Reading a nanobody interface, one substitution at a time

A tyrosine sits on one helix of our target, with a small glycine beside it and an alanine a turn away. The target is a GLPGLI family protein from Flavobacterium ardleyense, and the binder is a nanobody that covers this patch. Every structure and binding effect here is computed, not measured in a laboratory.

Target sequence: MKRYHMKHIILFFLLVQSFLVFSQYKSGRIEYNLVIGHDEKLANDEKFKFVLESAIEGAKLISFDLVFNNESSFFKKKESLENENTGYAEAMSGAKDCYYNIKNGIEKIKQIDNYTGHFVIKYNDETKWELSEETKIIDNYICYKAISTQIVINSKSTFTHPVIAWYCPSIPFSYGPKGYTGLPGLILELQVRHIKWGATKISLSTENKIIDEPTKGKVVTEEEYKNIVIKGSPTF

Starting nanobody: DVQLQESGGGLVQAGGSLRLSCAASGSSLINYLVGWWRQAPGKEREFVARISSDGKIYLADSVKGRFTISIDSAENTLALQMNRLKPEDTAVYYCFAIRNDLYWGQGTQVTVSS

The predicted pose of the binder on its target:
């Protein structure tokens, strides 16, 4: 009886101590690389094979920063040398888009540049995760697998791409690359179809760092932006 | 998702000019990396010209100074202005667009006679 209660008290103190350690960190920075993998459908088509091979090579030169604090996160491609291969990699992965996410916020912000200017897109997106007990180690962190889907809508049909995230509970910030959020830990690896973002450097700080919301460009809703980028659509 | 249709090909004498057009539907080209490739009979496919989504233009060495690539965002069309054409420019020309996926048109034949 006393021995059983002592074990519960000791376990409770260990859990509390772990929680206090996690609450020490106030900010961080994660560097991610880009890996574009083989895709048999693309590789078997002569037209697609050359672009895929170029994109695979270009991705090796591409990396990203996720900077975050207790209030928000910002995900952006790092400046790097540009060439023909990186151009294909960027187009295939959407690497030039930036993402700003408020902690626990439903509204998300994506920054996109195109021929006509700079845009700040406010949209609502809540990814639905299926959590798993499958684990792996990334940079000495124990990570857990979560699965979701990316819904793709075109003029004829709706189809989905698999989304796989490996999140790290010991970094208790609900952020990740490409605007993916909502997991009980930082996403250290994200895969969407044949494209993967993987953490290569993890820097955590007990000091708060200010993260600015992106304001450069025309502020639009997702519907307003879709209307800008859809041409020849007869409305009225 | 985007559908692409080339037009403007045909027969032209060497030294002449031709303007290819690629009409896009289903999505605006302004978010895409877009361009032209060509394939002559019995030869491998050759890159011609492209515009990245940020507006940066790349041209193959064989066409620099002769070809100009442009987008008309209002008409949602990609254009290739081909000047001082040579017989070696004879090929089927394909427009393409890339954003996550790759899209191709059916191609348009350009024939340059001497």
């Amino acid at each position: 009886m006393k021995r059983y209660h002592m074990k519960h008290i000791i376990l409770f103190f260990l859990l509390v101590q772990s929680f206090l350690v996690f609450s020490q960190y106030k900010s961080g920075r994660i560097e991610y690389n880009l890996v574009i993998g083989h895709d048999e459908k693309l590789a078997n088509d002569e037209k697609f094979k050359f672009v895929l091979e170029s994109a695979i090579e270009g991705a090796k030169l591409i990396s990203f920063d996720l900077v975050f604090n207790n209030e928000s996160s910002f995900f952006k491609k790092k400046e790097s040398l540009e060439n023909e291969n990186t151009g294909y990699a960027e187009a295939m992965s959407g690497a030039k888009d930036c993402y700003y996410n408020i902690k626990n916020g439903i509204e998300k912000i994506k920054q996109i540049d195109n021929y006509t200017g700079h845009f700040v897109i406010k949209y609502n997106d809540e990814t639905k995760w299926e959590l798993s007990e499958e684990t792996k180690i990334i940079d000495n962190y124990i990570c857990y697998k979560a699965i979701s889907t990316q819904i793709v809508i075109n003029s004829k049909s709706t189809f989905t791409h698999p989304v796989i995230a490996w999140y790290c509970p010991s970094i208790p910030f609900s952020y990740g690359p490409k605007g993916y959020t909502g997991l009980p830990g930082l996403i250290l690896e994200l895969q969407v179809r044949h494209i993967k973002w993987g953490a290569t450097k993890i820097s955590l700080s007990t000091e708060n760092k200010i993260i600015d919301e992106p304001t450069k460009g025309k502020v639009v809703t997702e519907e307003e932006y879709k209307n800008i980028v859809i041409k020849g659509s007869p409305t009225f | 998702d985007v559908q692409l249709q080339e037009s403007g090909g045909g027969l032209v004498q060497a030294g002449g000019s031709l303007r290819l057009s690629c009409a896009a539907s289903g999505s605006s080209l302004i978010n895409y990396l877009v361009g032209w490739w060509r394939q002559a009979p019995g030869k491998e496919r050759e890159f011609v010209a492209r515009i990245s989504s940020d507006g940066k233009i790349y041209l193959a060495d064989s066409v620099k100074g002769r070809f100009t690539i442009s987008i008309d965002s209002a008409e949602n069309t990609l254009a290739l202005q081909m000047n001082r054409l040579k017989p070696e420019d004879t090929a089927v020309y394909y427009c393409f667009a890339i954003r996550n996926d790759l899209y191709w048109g059916q191609g348009t034949q350009v024939t340059v006679s001497s």

Numbering runs sequentially along each chain, without an antibody scheme. Each candidate makes substitutions in the incumbent, the best nanobody so far, and is compared with it.

Do S28L in CDR1 and S52M and Y58F in CDR2 make this binder stickier? No, it is predicted to be less sticky. L28 touches target V229 and I230 but loses the serine's backbone hydrogen bond to V229. M52 reaches target G87, while F58 gives up a faint contact with target N83. The lost bond may matter, but the three effects cannot be separated. The starting design stays.

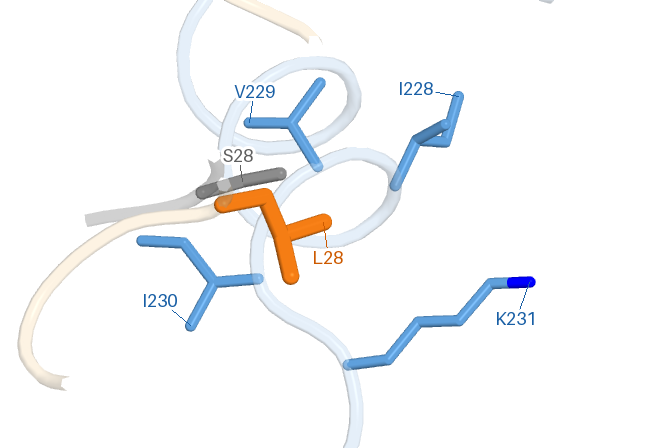
S28L near target V229 and I230, with the old side chain gray, the new one orange and target residues blue. In every panel, a dashed line is a polar contact in that particular model; only those that persist from model to model count as bonds in the text.

Before S52A goes on the order sheet, does it hurt binding? No, it is predicted to be essentially neutral. The serine only grazes target Y115 and alanine makes no lasting contact, so the hydroxyl seems to contribute little. The incumbent stays.

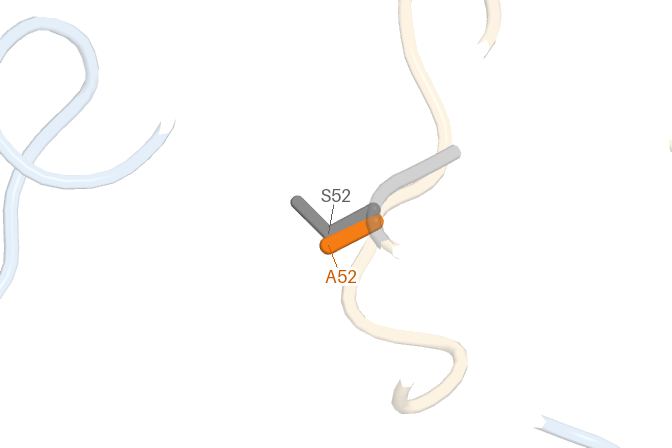
S52A, with no target residue near enough to draw.

Is it true that Y58R leaves binding unaffected? No, predicted binding rises. The tyrosine hardly reaches target N83, whereas arginine lies against both N83 and E84. A long, positive side chain plausibly suits this acidic stretch, although no salt bridge appears. Framework W37 also gains a hydrogen bond to target Y88. This candidate becomes the incumbent.

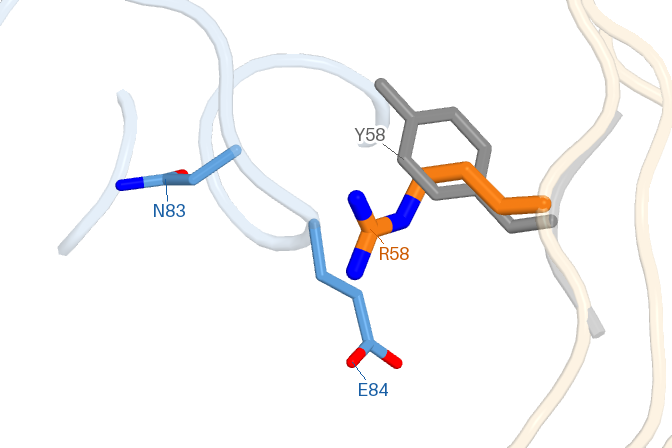
Y58R beside target N83 and E84.

Do S28T and, in CDR3, L102Q reduce binding? No, they are predicted to increase it. S28 only skims the target in this incumbent, while T28 rests on target V229 and restores the backbone hydrogen bond. Q102 keeps leucine's contacts with target F48 and V51, and its amide adds a hydrogen bond to the F48 backbone. Either could explain the gain, and both are carried forward.

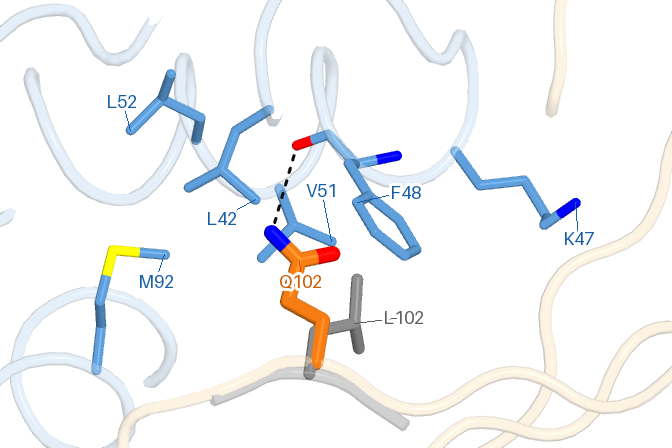
L102Q among target K47, F48, V51 and M92.

Do N31R in CDR1 and N100G in CDR3 make the binder stickier? No, the model has it less sticky. N31 hydrogen-bonds to target N114 and Y225, and arginine trades both bonds for contact with target V229. G100 keeps the backbone hydrogen bond to target A91, so suspicion falls on position 31. Neither substitution is kept.

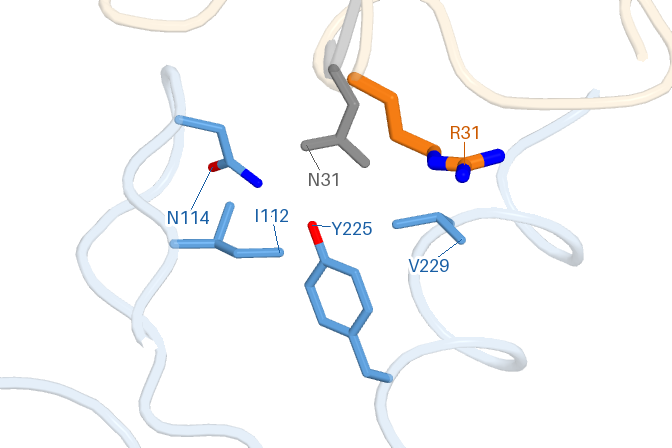
N31R near target N114, Y225 and V229.

Before ordering I30A in CDR1 with N100G, should we expect binding to suffer? No, the prediction is about level. Alanine still touches target Y115 but lets go of T116, and G100 again holds target A91. Hydrogen bonds from binder T28 and S73 drop out with no evident net cost. The isoleucine's bulk looks dispensable, but the incumbent stands.

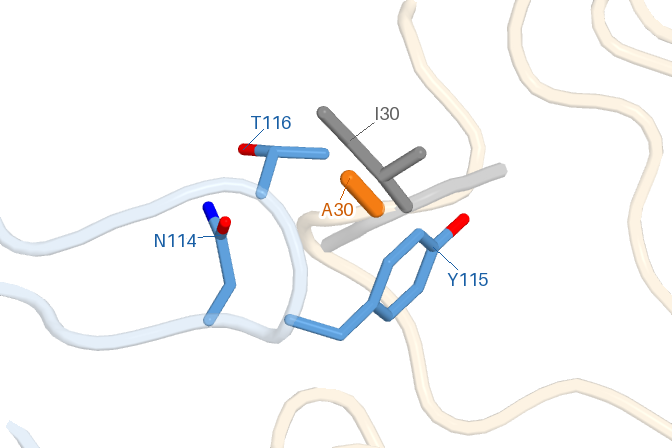
I30A beside target Y115 and T116.

Would D101K in CDR3 leave binding unaffected? No, predicted binding drops sharply. D101 forms a salt bridge with target R193, while lysine finds no stable partner. The charge reversal probably replaces attraction with repulsion, and binder D1 also loses its hydrogen bonds to target S155. The aspartate stays.

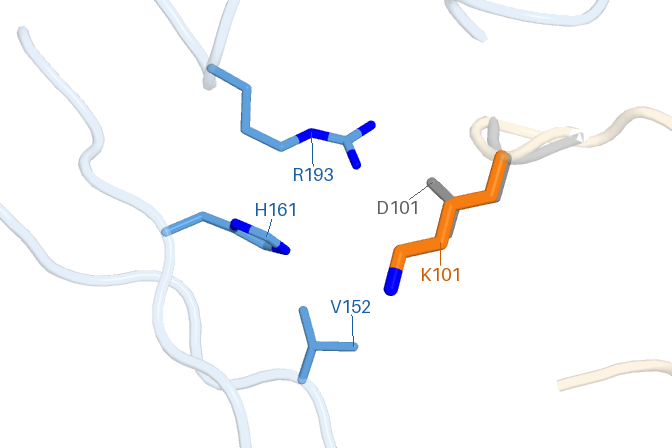
D101K near target R193.

Does R99N in CDR3 reduce binding? Yes, the prediction is lower. Here arginine merely brushes target A91, and asparagine brushes A91 and M92, so the local contacts explain little. R99 does form a salt bridge with target D97 in the starting model, which hints that its charge is useful. The incumbent remains.

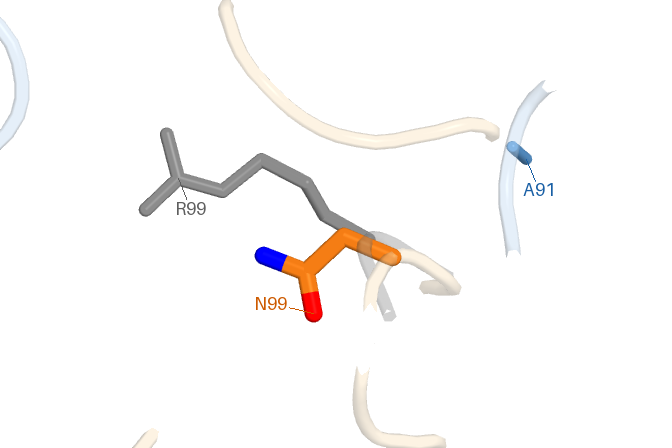
R99N near target A91.

Do R50T and K56N in CDR2 make the binder stickier? No, less sticky by prediction. R50 lies against target E84 and hydrogen-bonds to its backbone, and K56 forms a salt bridge with target E82. The shorter, neutral replacements only graze target Y88 and E82, respectively. This acidic patch appears to favor long, positive side chains, though the blame cannot be divided. Both substitutions are dropped.

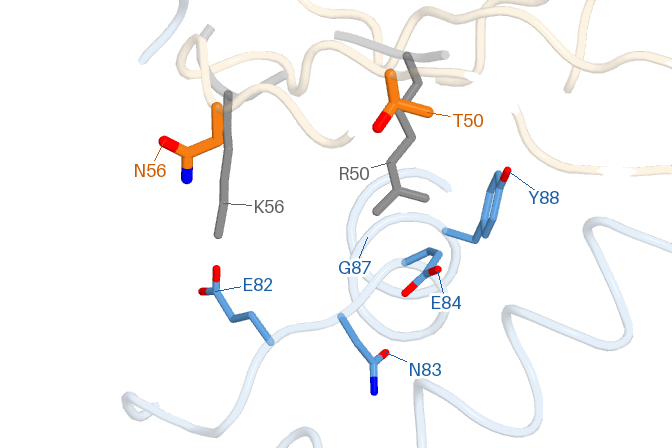
R50T and K56N near target E82, E84 and Y88.

Before N31Q and R99E are ordered together, do they hurt? Yes, modelled binding suffers. Glutamine keeps the amide but is a carbon longer, and it meets target V229 instead of bonding to N114 and Y225. E99 touches target A91 as lightly as arginine does, but reverses the charge. Either may be responsible, and neither is retained.

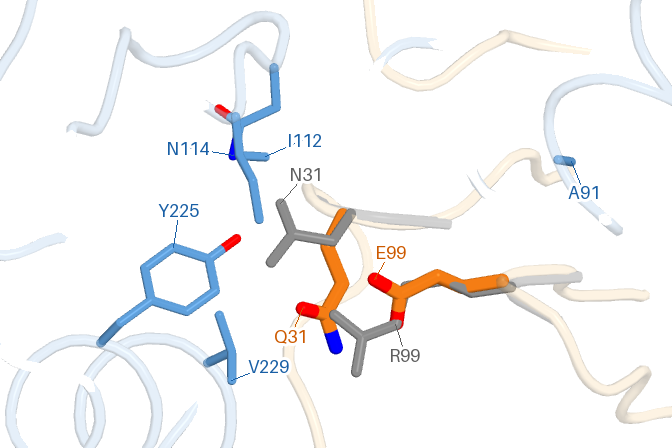
N31Q and R99E with target A91, N114, Y225 and V229.

Is it true that N31R alone has no effect? No, computed binding falls steeply. Again the hydrogen bonds to target N114 and Y225 give way to contact with V229. With the glutamine result, this suggests that the spot needs asparagine's short reach. The contacts do not explain why the loss is milder alongside N100G. N31 stays.

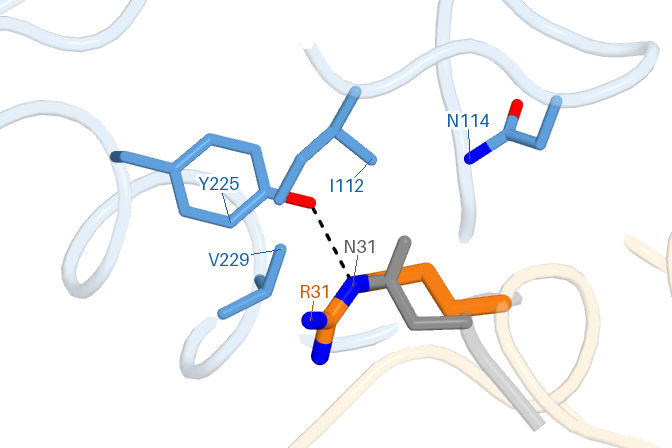
N31R with target I112, N114, Y225 and V229.

Does R58N reduce binding? Yes, it is expected to. Arginine rests on target N83, whereas asparagine holds no lasting contact. Since arginine also outperforms tyrosine, reach and positive charge together may be what counts. R58 remains.

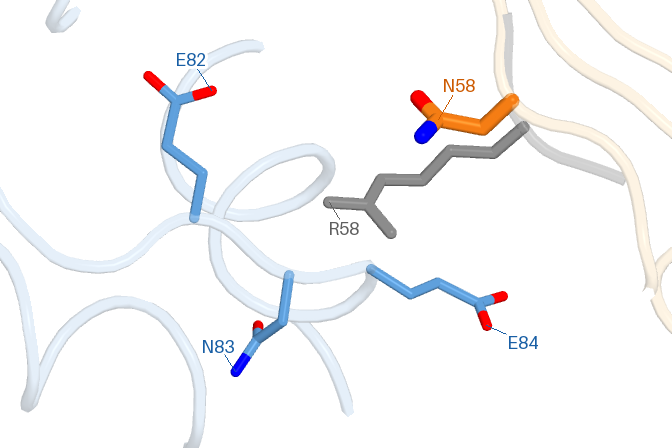
R58N near target E82, N83 and E84.

Do I30M, D54F in CDR2 and N100V make the binder stickier? No, it is predicted to be far less sticky. M30 keeps the contacts with target Y115 and T116, and V100 keeps the backbone bond to target A91. F54, however, replaces a salt bridge to target K96 with an aromatic ring against K96 and D113. That poor match is the likeliest cause, though it is not tested alone, and binder Q102 also loses its hydrogen bond. The incumbent holds.

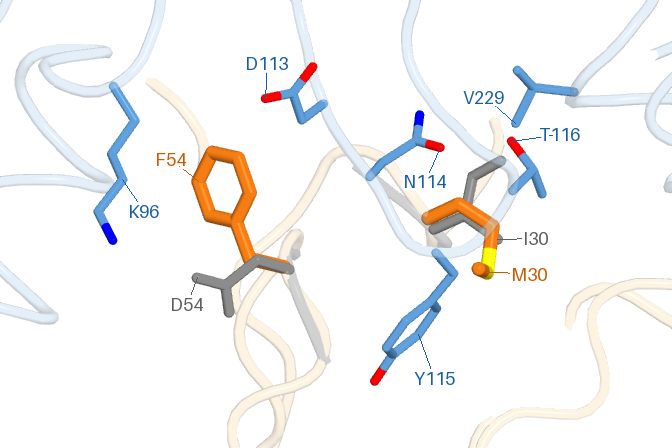
I30M and D54F near target K96, D113, Y115 and T116.

Before ordering N100G on its own, do we see any harm? No, it is essentially neutral in the prediction. The hydrogen bond to target A91 runs from backbone to backbone, so glycine can make it too. The incumbent is unchanged.

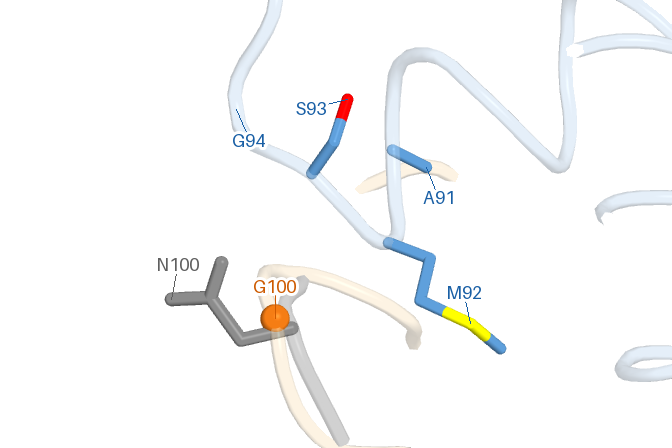
N100G beside target A91 and M92.

Would I30A and N100G, joined by I98L in CDR3, leave binding unaffected? No, predicted binding rises. A30 keeps target Y115, and G100 keeps its bond to target A91. L98 retains target Y88 and A91 and exchanges V51 for M92, while binder W37 picks up V51 but loses its hydrogen bond to Y88. Because I30A with N100G is neutral on the same incumbent, the gain points to I98L. Branching one carbon farther out may fit this hydrophobic surface better. All three are kept.

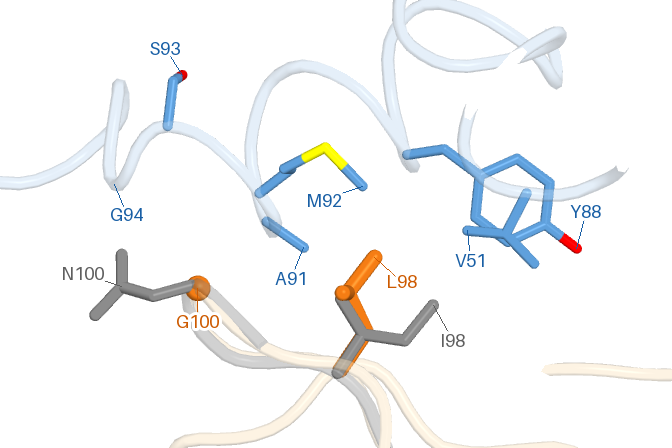
I98L and N100G near target V51, Y88, A91 and M92.

This candidate is the best overall. It carries S28T, I30A, Y58R, I98L, N100G and L102Q, and is predicted to bind far better than the start, with a confidently modelled interface.

Final nanobody: DVQLQESGGGLVQAGGSLRLSCAASGSTLANYLVGWWRQAPGKEREFVARISSDGKIRLADSVKGRFTISIDSAENTLALQMNRLKPEDTAVYYCFALRGDQYWGQGTQVTVSS

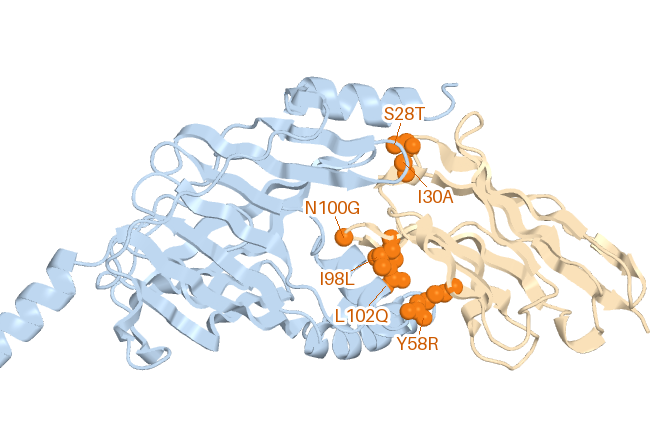
The final complex, with the target pale blue, the binder pale orange and the side chains that differ from the start as orange spheres.

What does this target want? The predictions favor hydrophobic cover over its helical F48, F50, V51, Y88, A91 and M92, supplied by binder L33, W37, F96, W104 and a leucine at 98. Around that core they favor matched charges: binder D101 for target R193, D54 for target K96, and long, positive side chains at 50, 56 and 58 for the target's E82 to E84 stretch. Arginine is also preferred at 99, for less clear reasons.

The favored polar contacts are binder N31 with target N114 and Y225, and, as a pair, T28 at target V229 and Q102 at the target F48 backbone. Binder positions 30, 52 and 100 tolerate small residues. The predictions argue against lengthening residue 31, reversing the charge at 101, or replacing the charged CDR2 side chains with neutral ones.